Researcher: The target is a cupin type-2 domain-containing protein.

Target sequence: MAGYHGAIENLTLTNTNFRQVLFTGKHSQLVLMNLKPRQEIGMEVHDNVDQFFRFEKGTGKVVIDKTEYQVVDGDAVVVPAGSIHNIVNTSESEDLKLYTVYSPPNHPDRTVHKTKEEADKAEREEHRH

Starting binder sequence: SERARLEARRRRLMRIIKTAKEMRADAREKAKGGSEVSARTAATLQDEIERLQGKLKKVRERL

In silico complex, binder last:
């Protein structure tokens, strides 16, 4: 496997999909995300996955357990495994452009969810078992 | 050992569930004040608690 190379800043800034997996390795997974105005990922926890976030454009709020952080262009956040978290686009008018790295991988390779609704539907089907 | 890893995972899941329930209780209280955002937060945390309880059950079955 030759690895991954990409113009991650430009890819993140131009992405309009809620979630798009770019690369899945054995120990990490690179994913683009875009949140529309007021949209959020939703409270969740990964009991065995660390998650890095890099915000390229926009304004947001990150919740980690009972702590809140304001985030802007160029900020990074690391959510350790076991921390309950959420990412919220706090703008009324602008998208929040970010990429994230799961360690280890969290989503099926090549996953694309154009909208949050598609992502929510996919998650419900995964958890009906 | 696999057993040691399962026991550690069990304890970790129990701690996470406790934190999620505390956060859900806080959100439910704010929702009584009329916050629709807090009501949605509480509902999302309820769903997450149920998922975590499912994982905990599976870990307990392997022990």

Every structure here is a computed model, and every change in binding is a structure prediction model's estimate, not a laboratory measurement.

With the starting binder as the template, the first mutant is Leu13Lys + Met23Leu. Leu13 sits in helix 1 against the target's Asp47, and Met23, further along that helix, packs against target Met43, Asp65 and Ile84. Is this pair expected to increase the affinity of the binder for the target?

Modeller: No; a decrease is expected, so the template stays as it is. Lys13 does form a salt bridge with target Asp47, but the binder's Arg9 loses its own salt bridge to that same aspartate, and Ile16 moves off it too. Leu23 keeps Asp65 and Ile84, adds Lys66 and gives up Met43. One plausible reading is that the new charge replaces an existing partner of Asp47 rather than adding one. The two edits can't be judged separately.

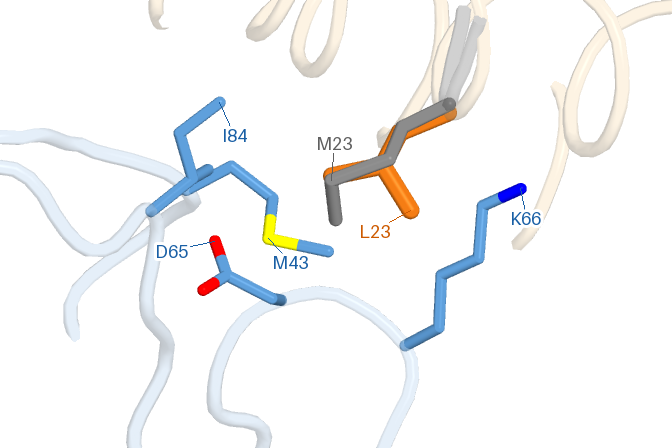
Met23Leu in close-up, with the old side chain in gray, the new one in orange and target residues Met43, Asp65, Lys66 and Ile84 in blue. The close-ups each come from a single predicted structure, whose polar contacts are dashed; only those that persist from model to model count as bonds in the text.

Researcher: Next is Glu48Asn + Arg51Gln, both in helix 2. Glu48 packs on target Glu44 and Val45 and hydrogen-bonds to the backbone of Val45, while Arg51 lies against target His127. Would this mutant bind the target any differently from the template?

Modeller: No, essentially no differently, by the prediction. Asn48 hydrogen-bonds to the backbone of target Met43 instead, and Gln51 hydrogen-bonds to His127. Polar contacts have probably been traded for other polar contacts, with little net gain. Neither edit is kept.

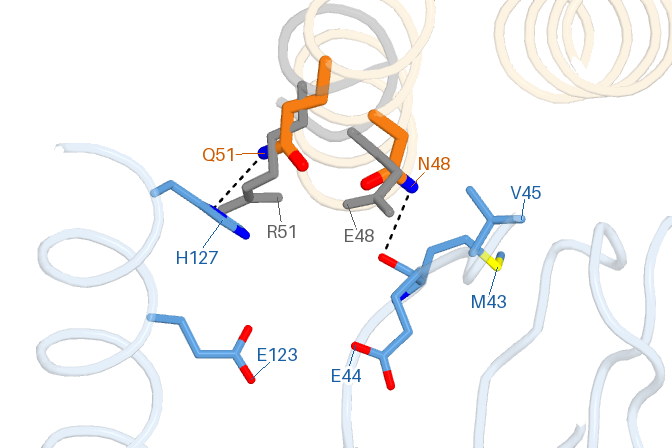
Glu48Asn and Arg51Gln beside target residues Met43, Glu44, Val45, Glu123 and His127.

Researcher: Position 48 again, now Glu48Ile alone. That swaps a charged side chain, with its contacts to target Glu44 and Val45, for a greasy one. What does it do to the strength of the complex?

Modeller: It is predicted to strengthen it, and Glu48Ile becomes part of the template. Ile48 packs on target Met43 and Glu44, and the binder's Arg51 now forms a salt bridge with Glu44. A likely reason is that the edit removes a negative charge from beside the negative Glu44 and offers Met43 a hydrophobic partner.

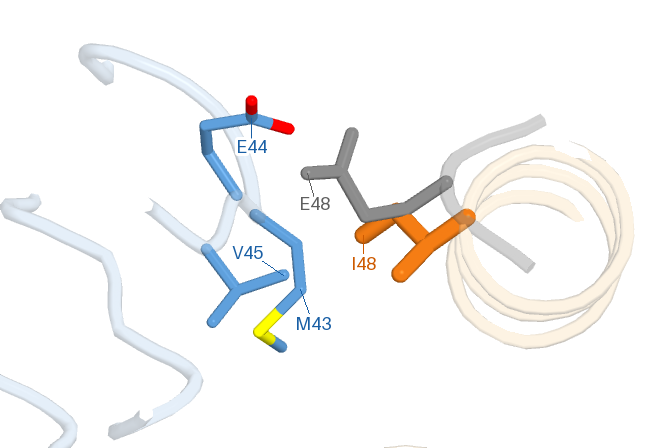
Glu48Ile beside target residues Met43, Glu44 and Val45.

Researcher: On that new template, take Glu36Pro + Arg51Met. Glu36 has no steady contact with the target; Arg51 pairs with target Glu44 and packs on His127. Is the mutant expected to increase the affinity?

Modeller: No; no change is expected, and the template stands. Met51 only grazes target Val45, and the binder's Arg12 drops a hydrogen bond to target Asn48. On contacts alone this looks like a loss, so they don't explain the level result. With two edits made together, one could also be masking the other.

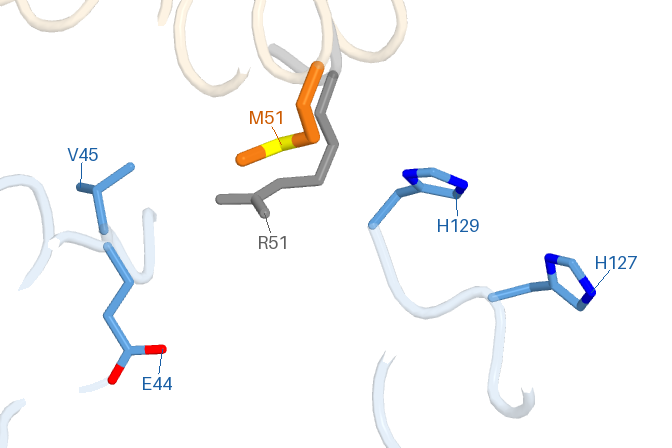
Arg51Met beside target residues Glu44, Val45, His127 and His129.

Researcher: Now Glu22Asp + Leu45Tyr. Glu22, in helix 1, packs on target Lys66 and forms a salt bridge with it. Leu45, in helix 2, packs on target Met43. Would this mutant bind any differently from the template?

Modeller: Yes, much more weakly, according to the model, so both edits are dropped. Asp22 no longer holds Lys66. Tyr45 touches target Met43 and Ile84, yet the binder's Met23 comes away from Met43, Thr19 from Asp65, and Arg12 from Asn48. The larger, partly polar tyrosine may be disturbing its neighbours, but this mutant alone can't say which edit does the harm.

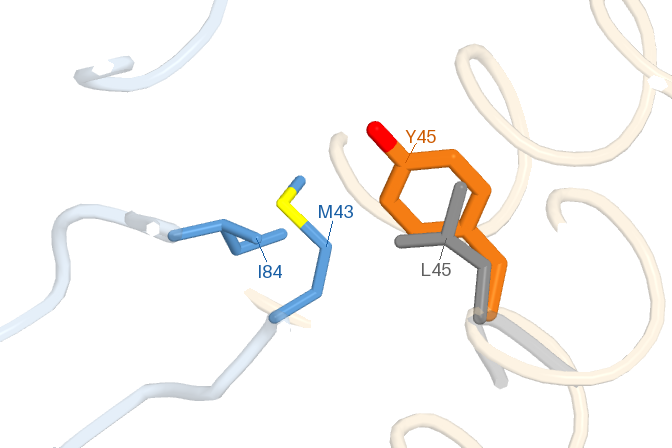
Leu45Tyr beside target residues Met43 and Ile84.

Researcher: Ala20 is a small helix 1 residue that just brushes target Ile84. What does Ala20Arg do to the strength of the complex?

Modeller: It is predicted to weaken it severely, and alanine stays. The model doesn't settle on a trustworthy placement for this mutant, so its new contacts can't be read. The probable problem is a long, charged side chain put where a very small one sat close to a hydrophobic residue.

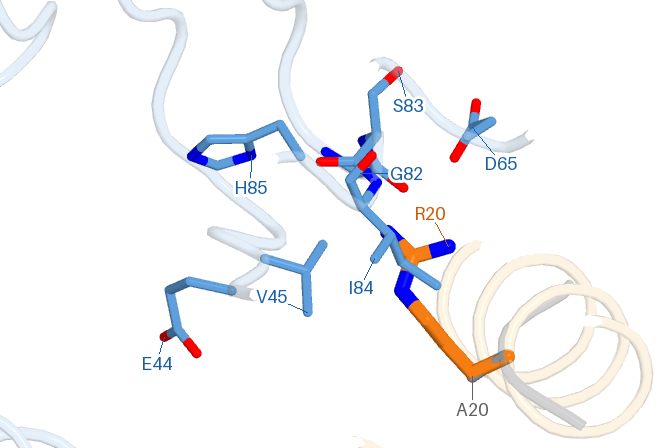
Ala20Arg, laid onto the earlier design's pose, near target residues Glu44, Val45, Asp65, Gly82, Ser83, Ile84 and His85.

Researcher: Let me separate an earlier pair: Glu22Asp by itself. Glu22 still packs on target Lys66 and forms a salt bridge with it. Is the single edit expected to increase the affinity?

Modeller: No; no change is expected, and Glu22 remains in the template. Asp22 keeps the salt bridge to target Lys66, and the binder's Asp26 joins in with another. The shorter side chain carries the same negative charge, which is probably what Lys66 needs. It also means that Glu22Asp alone doesn't account for the large predicted loss seen alongside Leu45Tyr; suspicion shifts to the tyrosine, or to the combination.

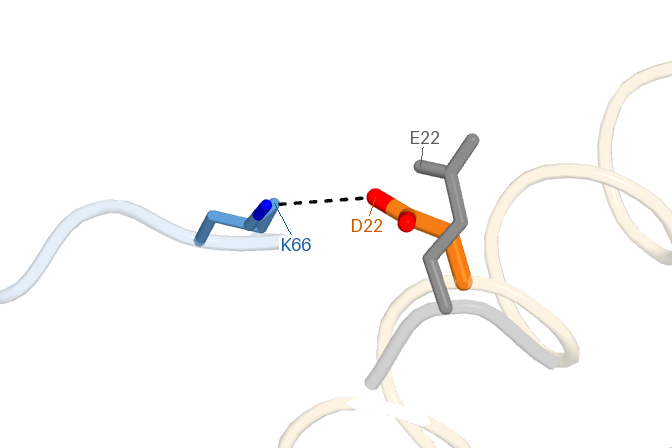
Glu22Asp beside target residue Lys66.

Researcher: Ile16 lies in the middle of helix 1 and packs on target Val45, Asp47, Gly82 and Ile84. Would Ile16Gln leave the binder binding any differently from the template?

Modeller: Yes, more weakly, in the prediction, so isoleucine is retained. Gln16 packs on target Gly82 and hydrogen-bonds to its backbone, but the contacts with Val45, Asp47 and Ile84 go. The binder's Arg12 also loses its hydrogen bonds to Asn48 and the Asp47 backbone, and Leu13 leaves Asp47. A polar side chain is likely a poor replacement for a hydrophobic one facing Val45 and Ile84.

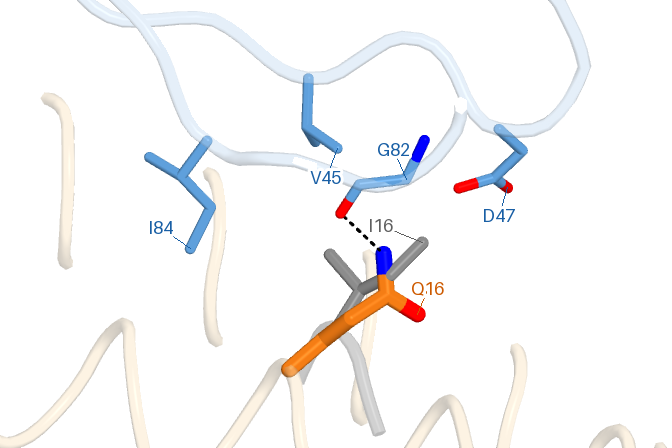
Ile16Gln beside target residues Val45, Asp47, Gly82 and Ile84.

Researcher: Consider Arg10Glu + Ile48Glu. Arg10 has no steady contact with the target, and Ile48 packs on target Met43 and Glu44. What does the mutant do to the strength of the complex?

Modeller: Weakens it, the model says; the template is unchanged. Glu48 returns to target Glu44 and Val45, with a hydrogen bond to the Val45 backbone, while the binder's Arg51 loses its salt bridge to Glu44 and Thr19 its contact with Asp65. This fits the earlier gain from Glu48Ile: a negative side chain probably sits poorly beside Glu44. Arg10Glu could still contribute.

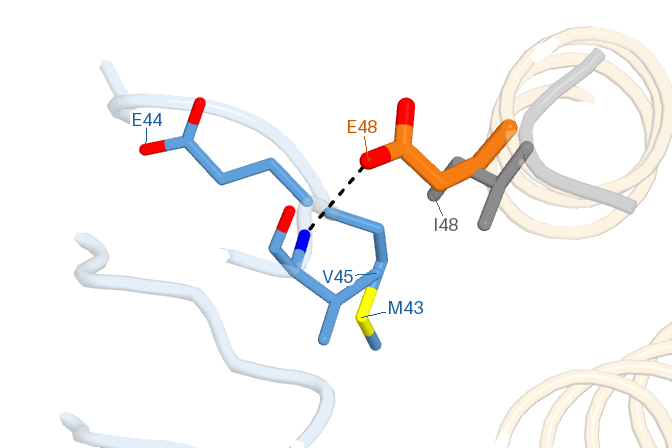
Ile48Glu beside target residues Met43, Glu44 and Val45.

Researcher: Next, Arg12Gln + Thr41His. Arg12, in helix 1, hydrogen-bonds to target Asn48 and to the backbone of target Asp47. Thr41, in helix 2, only skims target Met43. Is this pair expected to increase the affinity?

Modeller: Yes, an increase is expected, and both edits enter the template. Gln12 keeps the hydrogen bond to the Asp47 backbone but not the one to Asn48. His41 hydrogen-bonds to target Glu40 and packs on Met43. Some contacts are lost: the binder's Leu13 and Ile16 no longer pack on Asp47, nor Glu22 on Lys66. The larger, polar histidine, reaching two target residues, may be the source of the gain, but the pair was never split.

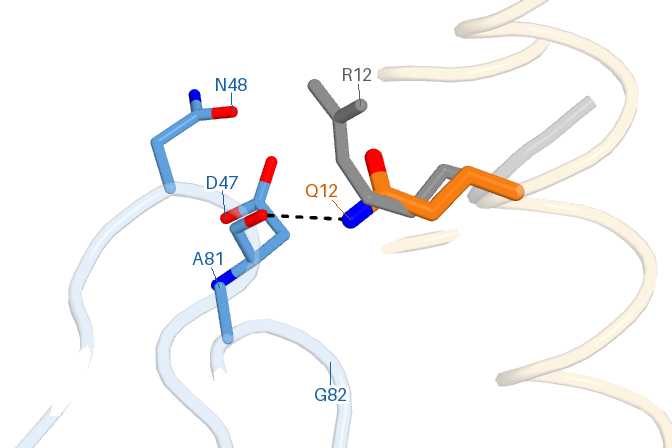
Arg12Gln beside target residues Asp47, Asn48, Ala81 and Gly82.

Researcher: Back to position 20, with a modest change: Ala20Val. The alanine still just brushes target Ile84. Would the binder bind any differently from the template?

Modeller: Yes, more weakly, is the prediction, and the alanine stays. Val20 has no steady contact with the target, and the binder's Ile16 and Thr19 both lose Ile84. Ile16 regains Asp47 and Leu45 packs on Met43, without making up for it. The extra bulk probably disturbs the packing around Ile84.

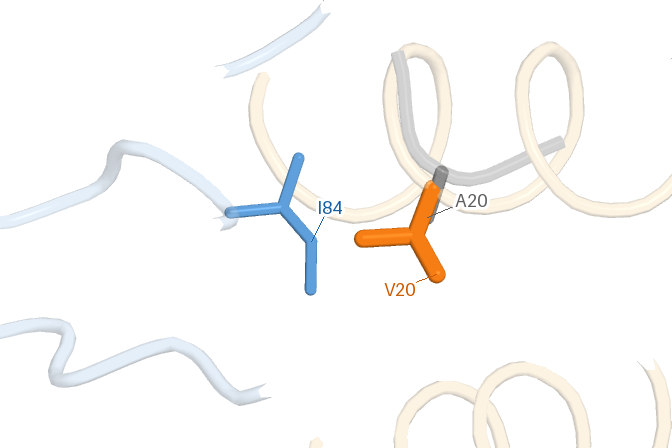
Ala20Val beside target residue Ile84.

Researcher: Now Ile48Val + Arg51Tyr. Ile48 packs on target Met43 and Glu44. Arg51 forms a salt bridge with Glu44, hydrogen-bonds to the Val45 backbone and packs on His127. What does the mutant do to the strength of the complex?

Modeller: It is predicted to weaken it greatly, so neither edit is adopted. Val48 makes only faint contact with target Met43, Glu44 and Val45, and Tyr51 packs on His129. Elsewhere the binder gains contacts: Arg40 forms a salt bridge with Glu40, His41 packs on Glu40, and Leu45 packs on Met43. Valine's smaller side chain may fill the site less well, but the share owed to each edit is unknown.

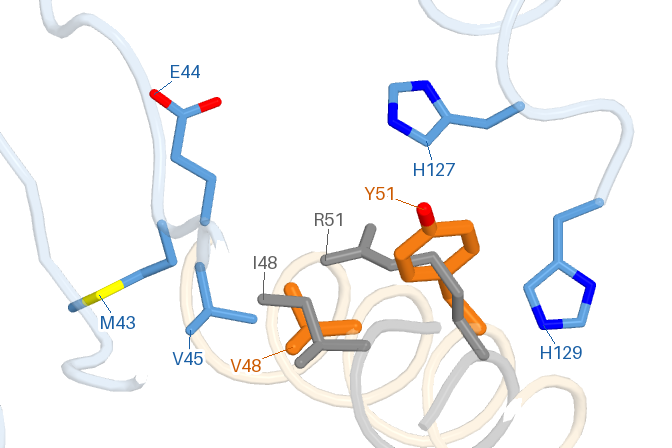
Ile48Val and Arg51Tyr beside target residues Met43, Glu44, Val45, His127 and His129.

Researcher: Leu13 now only grazes target Asp47. Is Leu13Glu expected to increase the affinity?

Modeller: No; no change is expected, and leucine is kept. Glu13 places a negative charge near the negative Asp47, which would normally be unfavourable. Leu13 was contributing little contact, so there was perhaps little to lose, though the contacts don't show why the like charges carry no predicted cost.

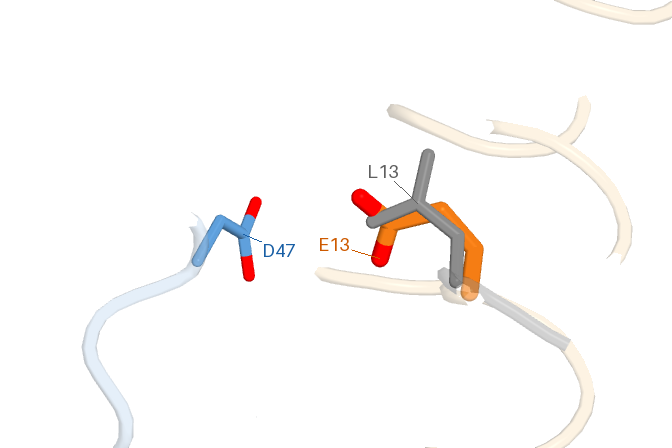
Leu13Glu beside target residue Asp47.

Researcher: What about Ile48Gln alone? It replaces the side chain packed on target Met43 and Glu44 with a polar, uncharged one. Would the mutant bind any differently from the template?

Modeller: Yes, far more weakly, by the model's estimate, and Ile48 stays. The binder settles in a different pose, where Gln48 hydrogen-bonds to target Glu40. Losing the hydrophobic side chain beside Met43 is a likely cause, though the shifted pose makes a residue-by-residue account uncertain.

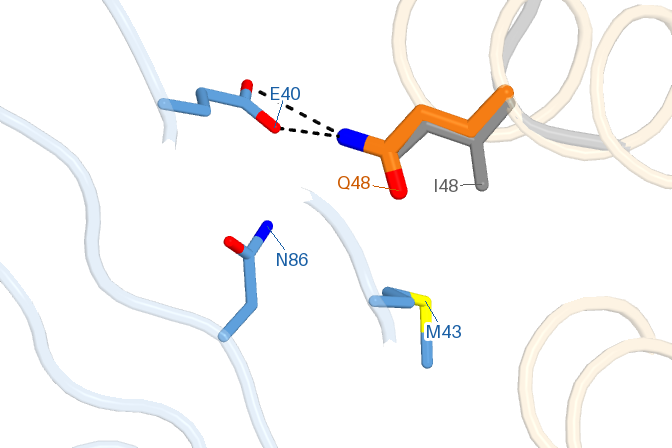
Ile48Gln near target residues Glu40, Met43 and Asn86, with the old binder laid onto the new pose.

Researcher: Arg9, in helix 1, forms a salt bridge with target Asp47. What does Arg9Thr do to the strength of the complex?

Modeller: Nothing notable, in the prediction; the template keeps Arg9. Thr9 has no steady contact with the target, so the salt bridge is simply gone. The binder's Lys55 also pairs with Asp47 in the template, which may be why Arg9 can be spared.

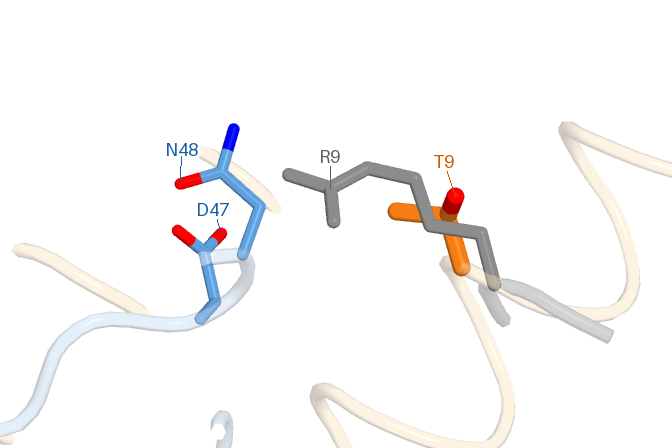
Arg9Thr beside target residues Asp47 and Asn48.

Researcher: Try Ala20Ile + Leu45Met. Both original residues barely meet target Ile84. Is the pair expected to increase the affinity?

Modeller: No; a decrease is expected, and the template holds. Ile20 and Met45 both pack on target Ile84, but the binder's Ile16 and Thr19 lose that residue, and Met23 exchanges Met43 for Lys66. The bulkier side chain at 20 has probably displaced good neighbours again, as with valine. Leu45Met's own effect can't be read.

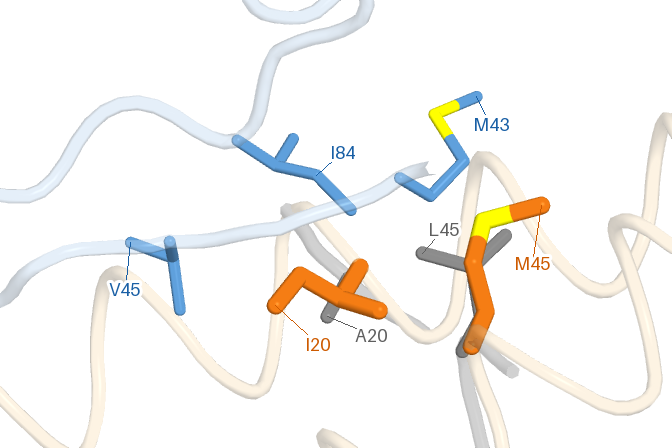
Ala20Ile and Leu45Met beside target residues Met43, Val45 and Ile84.

Researcher: Then Ala20His + Arg51Tyr. Ala20 brushes target Ile84; Arg51 holds Glu44, the Val45 backbone and His127. Would this mutant bind any differently from the template?

Modeller: Yes, much more weakly, the model predicts, so both residues revert. No reliable placement emerges, and the new contacts can't be described. Histidine is another larger side chain at 20, which may be part of the trouble, but the edits aren't separated.

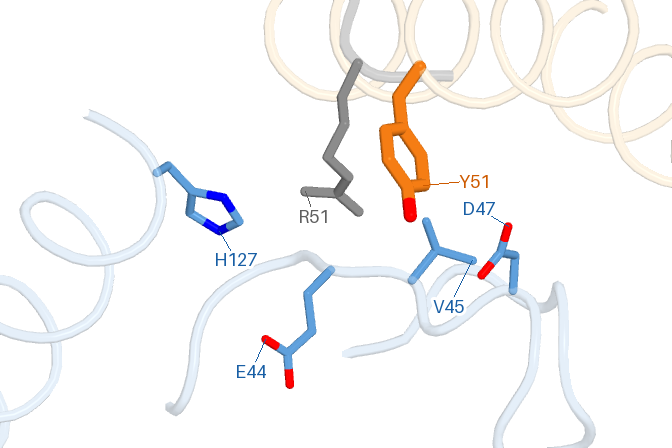
Arg51Tyr near target residues Glu44, Val45, Asp47 and His127.

Researcher: And Ile48Val + Arg51Phe, starting from the same contacts with target Met43, Glu44, Val45 and His127? What does it do to the strength of the complex?

Modeller: It is predicted to weaken it greatly, and the template remains. Val48 again touches target Met43, Glu44 and Val45 only lightly, and Phe51 hardly meets His127. His41 packs on Glu40 and Leu45 on Met43, without rescuing the mutant. Losing Arg51's charge can't be the whole story, because Arg51Met lost the same salt bridge at no predicted cost. The smaller valine or the aromatic ring may matter, and the contacts don't decide between them.

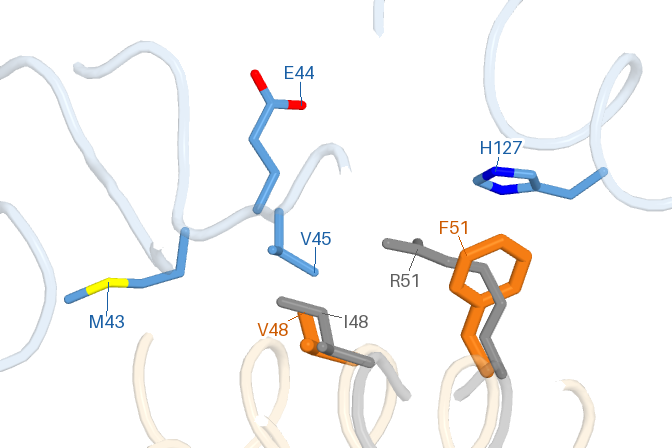
Ile48Val and Arg51Phe beside target residues Met43, Glu44, Val45 and His127.

Researcher: Which design comes out best overall?

Modeller: The template carrying Glu48Ile, Arg12Gln and Thr41His, which is predicted to bind far more strongly than the starting binder.

Best design sequence: SERARLEARRRQLMRIIKTAKEMRADAREKAKGGSEVSARHAATLQDIIERLQGKLKKVRERL

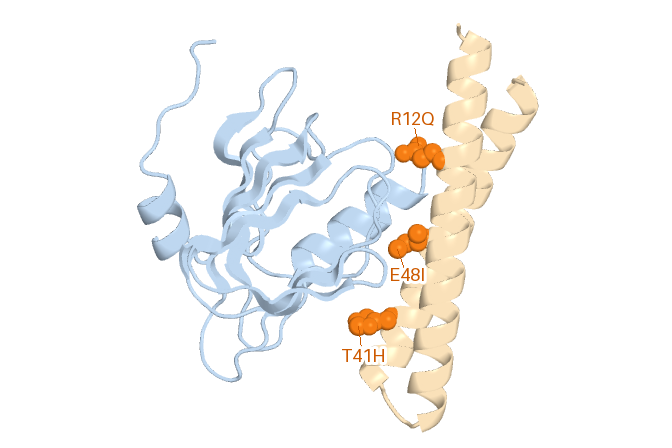
The whole final complex, with the target in pale blue, the binder in pale orange and the side chains that differ from the start as orange spheres.

Researcher: So what does this target want from a binder?

Modeller: The predictions favor a hydrophobic core with charged and polar contacts around it. At 48, isoleucine beside target Met43 and Glu44 is the clearest preference: glutamate and glutamine both fare worse, though glutamate was retested only with Arg10Glu. Valine is doubtful, having been tried only with an aromatic at 51. Position 16 should stay hydrophobic, facing Val45 and Ile84.

Position 20 should stay small. Arginine and valine each cost affinity in the model, as do the pairs containing isoleucine or histidine. An acid at 22 suits target Lys66, and aspartate serves as well as glutamate. Gln12 and His41 are favored as a pair, without proof that both are needed.

Arginine is the safer choice at 51, since every mutant with an aromatic there does much worse, always with a second edit present. Tyrosine at 45 is also best avoided, with similar doubt. Contacts aren't all equal, either: Arg9's salt bridge to target Asp47 looks dispensable, and an added lysine at 13 brought no predicted benefit in its pair. A new contact helps only if its neighbours keep theirs.